# Fitting a minibinder to holo-ACP synthase

The starting design is an 81-residue minibinder with three helices and two strands, and it has no dependable placement on its target, the holo-[acyl-carrier-protein] synthase of Brockia lithotrophica. All structures and binding effects here are computed predictions, not laboratory measurements.

Target sequence: MHIPLAVVGIGVDIVDNRRISEILARKPKLVARLLAPCEREQFPDEPRRQGEFLAGRFALKEATAKALGTGIGGRLRFHDVRVFRTPSGAPLVELSPEARRRFPVLLYATLSHERNYSVAFVLALRIDGSGTSDEA

Starting binder: ELKLSEKDKEKIKAAGKAFLAQFGIDAEVPSVEVKNLEEKAKKYGVALFYKSDYPTFNVIDKKTGKNPAPNSEYEKYLKNQ

Predicted starting complex, target first:
Amino acid sequence: MHIPLAVVGIGVDIVDNRRISEILARKPKLVARLLAPCEREQFPDEPRRQGEFLAGRFALKEATAKALGTGIGGRLRFHDVRVFRTPSGAPLVELSPEARRRFPVLLYATLSHERNYSVAFVLALRIDGSGTSDEA
Amino acid sequence: ELKLSEKDKEKIKAAGKAFLAQFGIDAEVPSVEVKNLEEKAKKYGVALFYKSDYPTFNVIDKKTGKNPAPNSEYEKYLKNQ
């Protein structure tokens, strides 16, 4: 078998950490543009970590959009994709309530930080609604 | 500008394969492209933060040579909402 049941899509994105840092230096509003309010408390205070952090979040959000077969924009905005971390440090990707209604999926992600780039992989699985629809 | 060595590209492909294997998916990442923010900003102007859809490659099913999860199936799923 080459495609498991329930796969909606797979996305990958790579972001240049240094370019994010340079953009952030010129346009500090980038933080609020990329991060939803519920994500902003995670933003590091140390400037050296800020570029890598934003690069990782940008990569995860873009990979999510690709996995869902859309781009970032009308149907799925940066603030609709919210990224947190589990206690183990793994990325946890959630959709906003509005986006979850449009894209009823489970999201799994991994993120790698290298010296110069961040790479994100996202797997979107269809939510099995066989019991949900029949019981409503 | 970010330039990926062949060693970096192989590491990325291996990482993608390992990630998908956790879910029982046997797929390849045949190429790695880099989209830097300046190219995206130039293509979409100041709307980089609001624009959708960067050209991408997708994970390719070894048997079909195509993305293992085509977008059309997801659109059918949405229409059943």
């Amino acid at each position: 078998m080459h495609i498991p049941l329930a796969v909606v899509g797979i996305g990958v994105d790579i972001v240049d950490n240094r370019r994010i840092s340079e953009i952030l230096a010129r346009k500090p509003k980038l933080v609020a543009r990329l991060l939803a309010p519920c994500e902003r408390e995670q933003f590091p205070d140390e400037p050296r970590r800020q570029g890598e952090f934003l690069a990782g979040r940008f990569a995860l959000k873009e990979a999510t959009a690709k996995a869902l077969g859309t781009g970032i924009g009308g149907r799925l905005r940066f603030h609709d994709v919210r990224v947190f971390r589990t206690p183990s440090g793994a990325p946890l990707v959630e959709l906003s309530p509005e986006a979850r209604r449009r894209f009823p999926v489970l999201l799994y992600a991994t993120l790698s930080h290298e010296r110069n780039y961040s790479v994100a992989f996202v797997l979107a699985l269809r939510i099995d609604g066989s019991g949900t629809s029949d019981e409503a | 500008e970010l330039k990926l060595s062949e060693k970096d590209k192989e590491k990325i492909k291996a990482a993608g394969k390992a990630f998908l294997a956790q879910f029982g998916i046997d797929a390849e990442v045949p190429s790695v492209e880099v989209k830097n923010l300046e190219e995206k900003a130039k293509k979409y102007g100041v709307a980089l933060f609001y624009k959708s859809d960067y050209p991408t490659f997708n994970v390719i099913d070894k048997k079909t040579g195509k993305n293992p999860a085509p977008n059309s199936e997801y659109e059918k799923y949405l229409k059943n909402q």

Mutations always refer to the binder. Each design is built on, and compared with, the best so far, called the current lead.

## The binder's helices, strands and loops

The first design combines I12R and F23I in the first helix with D61N in the second strand, and it is predicted to bind worse. It swaps a hydrophobic side chain for a charged one, removes a ring and neutralizes an acid, but with no settled pose there are no contacts to explain the drop.

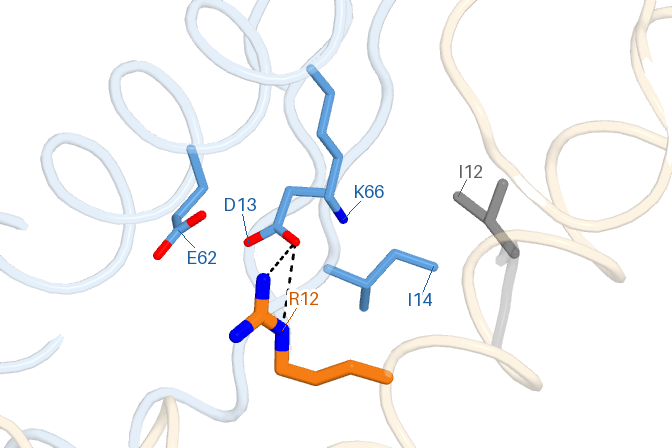
I12R near target I14 and E62, with the old binder laid onto the new pose, the old side chain gray, the new one orange and target residues blue. Dashes in these pictures mark polar contacts in a single prediction; the description keeps to bonds found in a majority of the models.

D8R with F19V, both in the first helix, ranks lower. Reversing a charge and shrinking an aromatic residue leaves the placement uncertain.

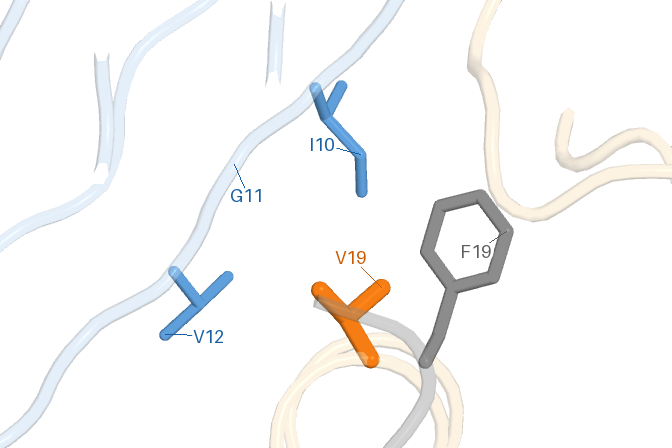
F19V near target I10, G11 and V12, with the old binder laid onto the new pose.

With F49K and Y54K in loops and Y74D in the third helix, predicted binding is reduced. Aromatic rings give way to charges, and no clear interface emerges.

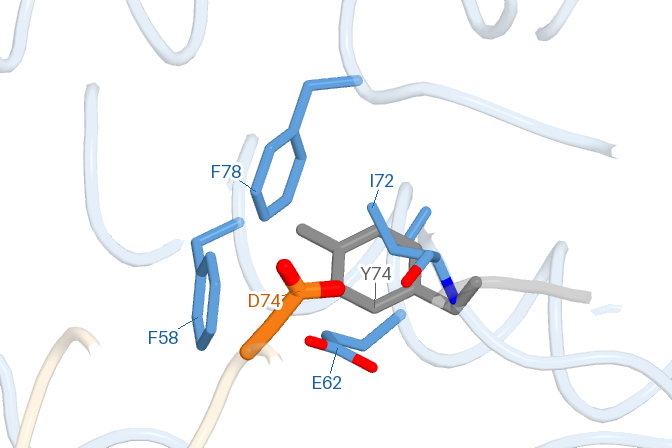
Y74D near target F58, E62 and F78, with the old binder laid onto the new pose.

F19D, the loop mutation E33T and Y74Q together score below the current lead. Polar groups again replace rings, and the binder remains unplaced.

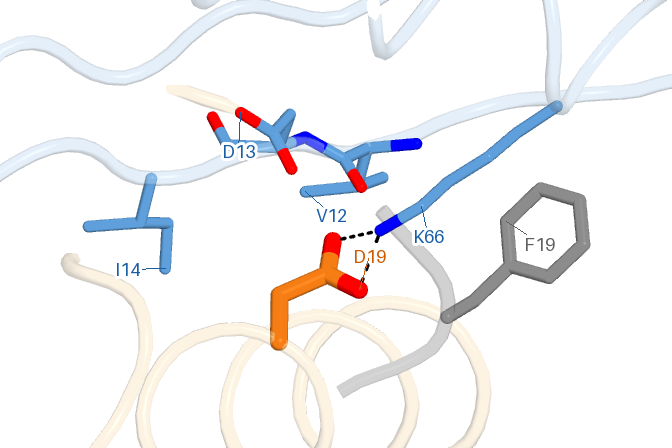
F19D near target V12, D13 and K66, with the old binder laid onto the new pose.

Pairing F19H with T56W in the second strand is predicted to bind worse. Histidine keeps a ring, though a more polar one, and tryptophan adds bulk. The pose is still too uncertain to suggest a cause.

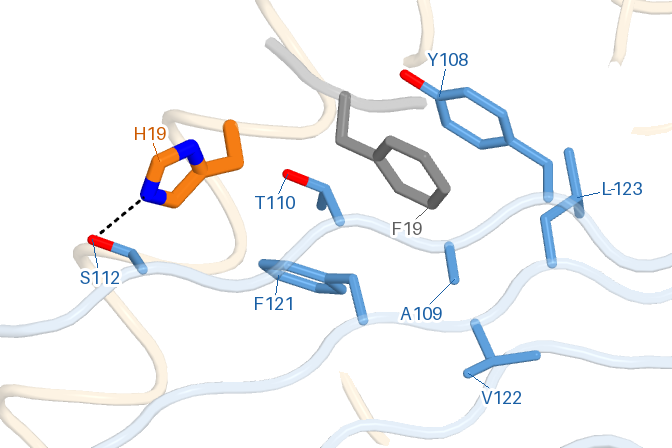
F19H beside target Y108, F121 and L123.

The next design carries P30Y in the first strand, N36E in the second helix and A69G in a loop, and predicted binding is improved. A defined pose appears, although binder Y30 and E36 make no lasting contact and G69 only grazes target V8 and G9. Losing a methyl group may let the loop approach that strand, but no mutation is tested alone. All three carry forward in the new current lead.

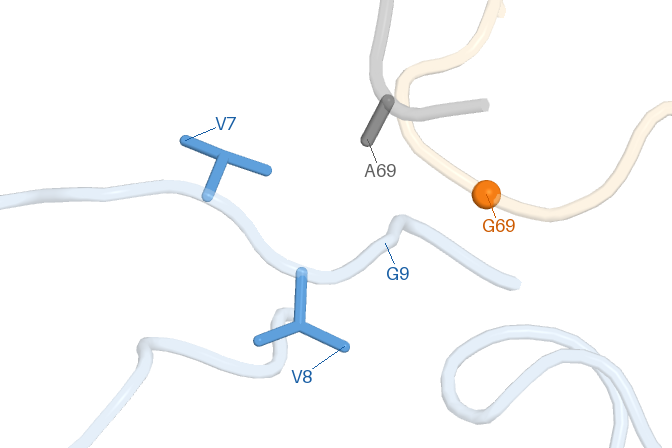
A69G beside target V7, V8 and G9.

## The face along the target's strands

L2S with F19V ranks far lower. In the current lead, binder L2, near the N-terminus, rests against target D16 and Y117, while binder F19 lies across target Y108, A109, T110, F121 and L123. Both replacements offer less nonpolar surface, which may be why the pose is lost.

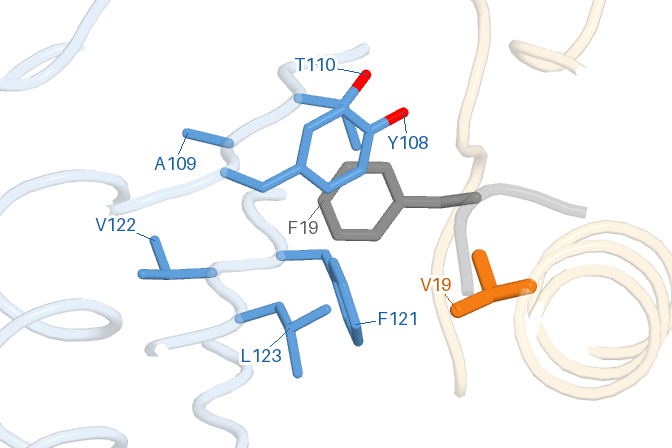
F19V beside target Y108, T110, F121 and L123.

G16I in the first helix, together with G69W, is predicted to bind far worse, and the placement becomes unreliable. Binder G16 normally brushes target F121, and binder G69 skims target V8 and G9. Either glycine may occupy a gap too narrow for a large side chain.

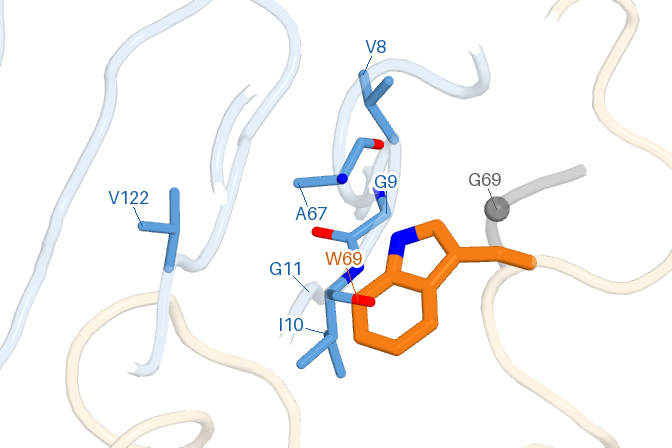
G69W near target V8, G9 and I10, with the variant laid onto the earlier design's pose.

For F23I plus F57V, predicted binding is sharply reduced. Binder F23 had covered target Y108 and L123, and F57, on the second strand, had met target V12 and I14. The replacements are still hydrophobic, yet no stable pose survives, suggesting that size or shape matters at one or both sites.

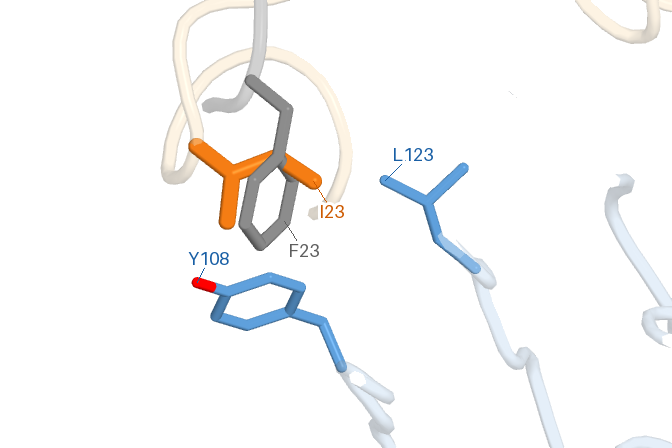
F23I beside target Y108 and L123.

K35E in the second helix and N58Y in the second strand score above the current lead, and both are kept. Binder position 35 has no persistent target contact before or after, and position 58 gives up a light touch on target V12. The pose shifts, however, and binder Y54 gains a hydrogen bond to target R19, so the benefit may be indirect.

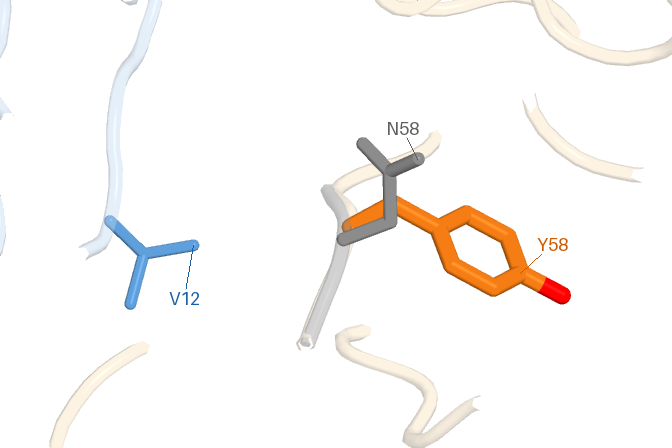
N58Y beside target V12.

K11Q with F19V scores far below the new current lead and has no trustworthy pose. Binder K11, in the first helix, had formed a salt bridge with target E114, which neutral glutamine cannot reproduce. Valine also lacks the reach of F19 across the patch around target F121. Either loss could be responsible.

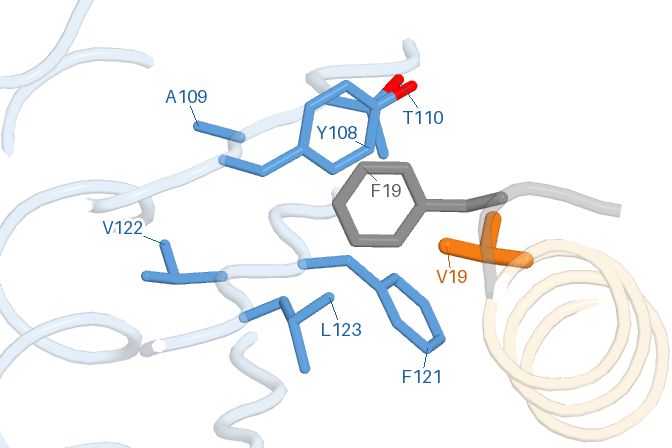
F19V beside target Y108, A109, F121 and L123.

## The rim and the hydrophobic center

Y54H with E73I in the third helix leaves predicted binding essentially unchanged, so the current lead stays. Binder Y54 had leaned on target D16 and hydrogen-bonded to R19, whereas histidine just grazes target I14. Isoleucine drops binder E73's salt bridge to target R126, and as the pose shifts, binder V29 leaves target F121. These contacts appear dispensable here.

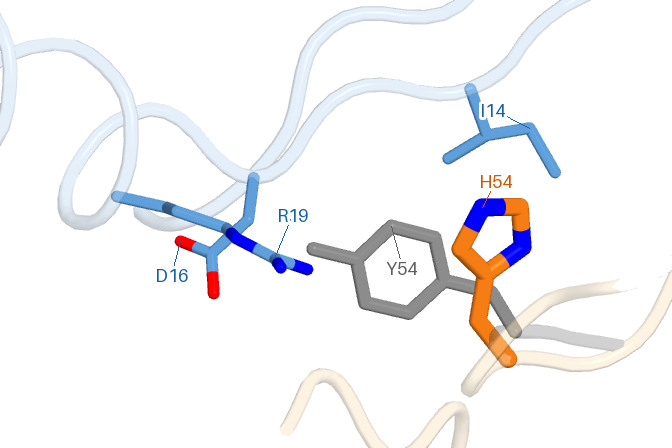
Y54H beside target I14, D16 and R19.

F19N with V59I ranks far lower, with no reliable placement. Asparagine brings a small polar amide to the largely nonpolar patch that binder F19 covered. On the second strand, isoleucine adds a carbon where binder V59 already sat against target I10, so crowding could also contribute.

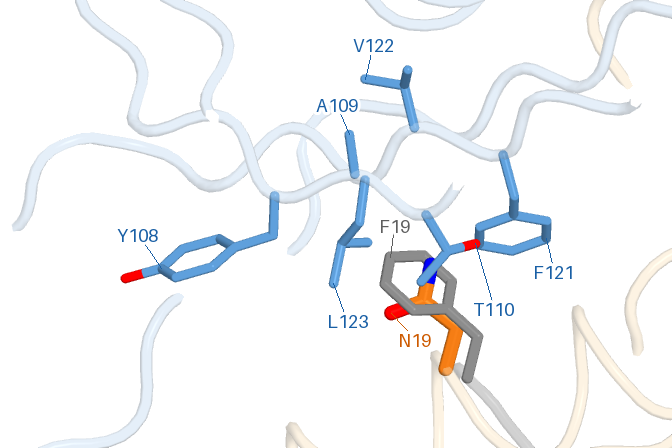
F19N beside target Y108, F121 and L123.

D8E and Y77L together rank about level with the current lead and are not kept. Binder D8 had hydrogen-bonded to and nestled against target Y117, which the longer glutamate hardly reaches. In the third helix, leucine gives up binder Y77's packing on target F103 and P104 and its hydrogen bonding to the backbone of R102 and F103. The contacts do not explain why this costs so little.

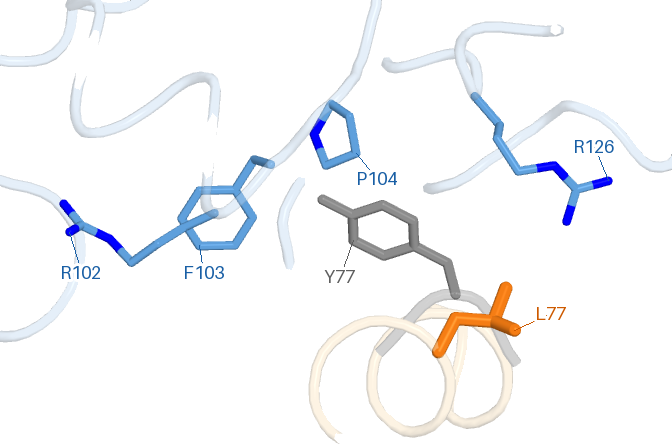
Y77L beside target R102, F103 and P104.

The combination of F19L, A47M and E73T is predicted to bind far worse, and it loses the pose. Binder A47, in a loop, had no regular target contact, and E73's salt bridge to target R126 was lost earlier with little effect. Suspicion therefore falls on F19L, since leucine may not cover the surface around target F121 as a flat ring does. The other mutations cannot be excluded.

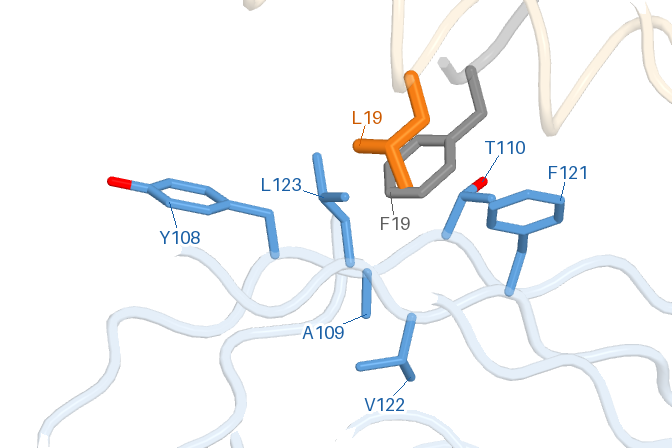
F19L beside target Y108, T110, F121 and L123.

## The third helix and the loop at position 54

L37Q in the second helix with Y74S ranks far higher, and both enter the current lead. Binder position 37 has no sustained target contact in either form. Binder Y74 had lain against target L68 and G69, hydrogen-bonding to the L68 backbone. Serine instead sits against target V8 and bonds to its backbone.

The pose shifts too. Binder G69 forms a backbone-to-backbone hydrogen bond with target I10, and binder P70 settles on target A67. Binder Y54 trades target R19 for the backbone of I14, while binder P68 leaves target V7. A small hydroxyl side chain plausibly allows a closer fit along the target strand, although the effect of Y74S cannot be separated from that of L37Q.

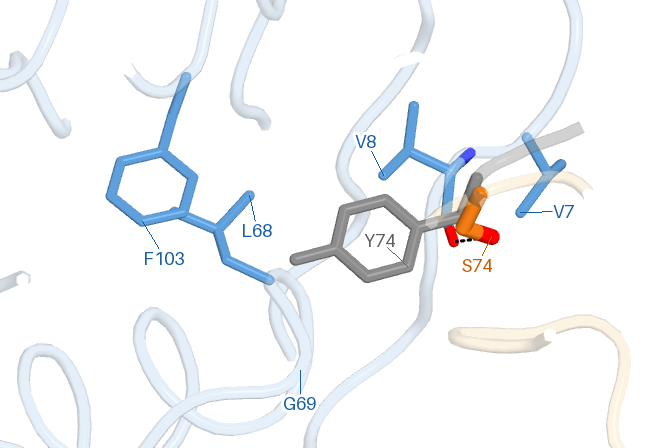
Y74S beside target V8, L68 and G69.

With D8F and Y54R, predicted binding is greatly reduced. Phenylalanine loses binder D8's hydrogen bond to target Y117, though it touches I14, E114 and Y117. Arginine keeps the backbone bond to target I14 and adds a salt bridge to D13, but it lies close to the like-charged R19. The pose moves, breaking contacts from binder L2 to target D16, binder I12 to target Y117 and binder V29 to target F121. Added bulk or charge repulsion may be unseating the binder.

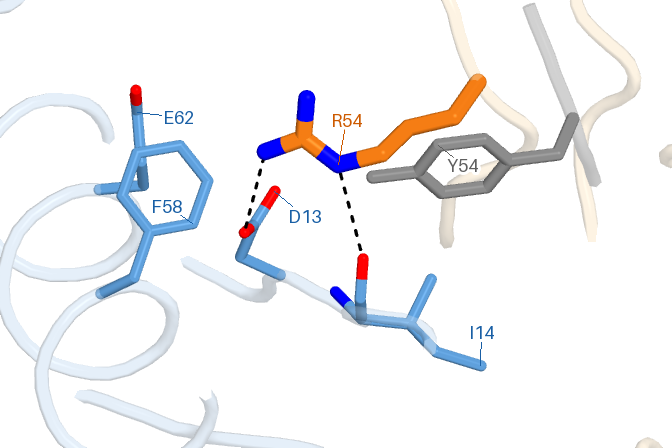
Y54R beside target D13, I14 and E62.

## What this target wants

The best design overall carries P30Y, K35E, N36E, L37Q, N58Y, A69G and Y74S. It ranks far higher than the start and has a confidently predicted interface.

Final binder: ELKLSEKDKEKIKAAGKAFLAQFGIDAEVYSVEVEEQEEKAKKYGVALFYKSDYPTFYVIDKKTGKNPGPNSESEKYLKNQ

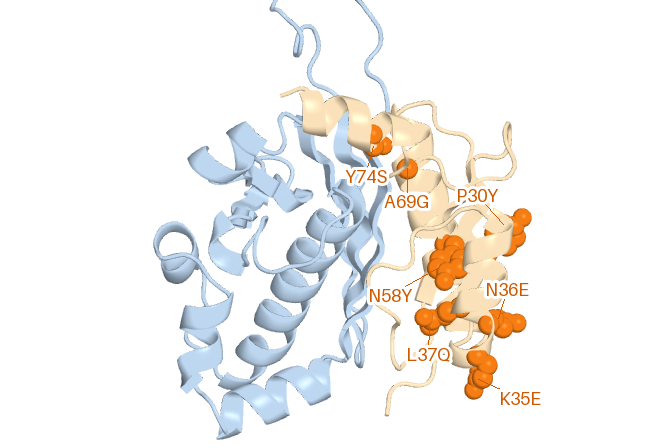
The final complex, with the target pale blue, the binder pale orange and side chains that differ from the start as orange spheres.

The predictions favor broad hydrophobic coverage of the target's strands. Binder F19 and F23 supply rings for the patch around target Y108 and L123, supported by L20 and I25. Binder L2, L4 and I12 gather around target Y117, while binder F57 and V59 cover target V12 and I10. Every design that replaces F19 ranks lower, though always with other mutations present.

Near target V8 to I10, the models favor small residues and backbone hydrogen bonds, with glycine at binder position 69 and serine at 74. At the rim, binder K11 pairs with target E114, binder D8 bonds to target Y117 and binder Y54 bonds to the backbone of target I14. Positions 8, 54, 73 and 77 tolerate some substitutions, at least in the earlier pose.

The changes to avoid, on this computed evidence, are shrinking the central phenylalanines, adding bulk at binder glycines 16 and 69, and combining a ring at position 8 with a positive charge at 54, near target R19.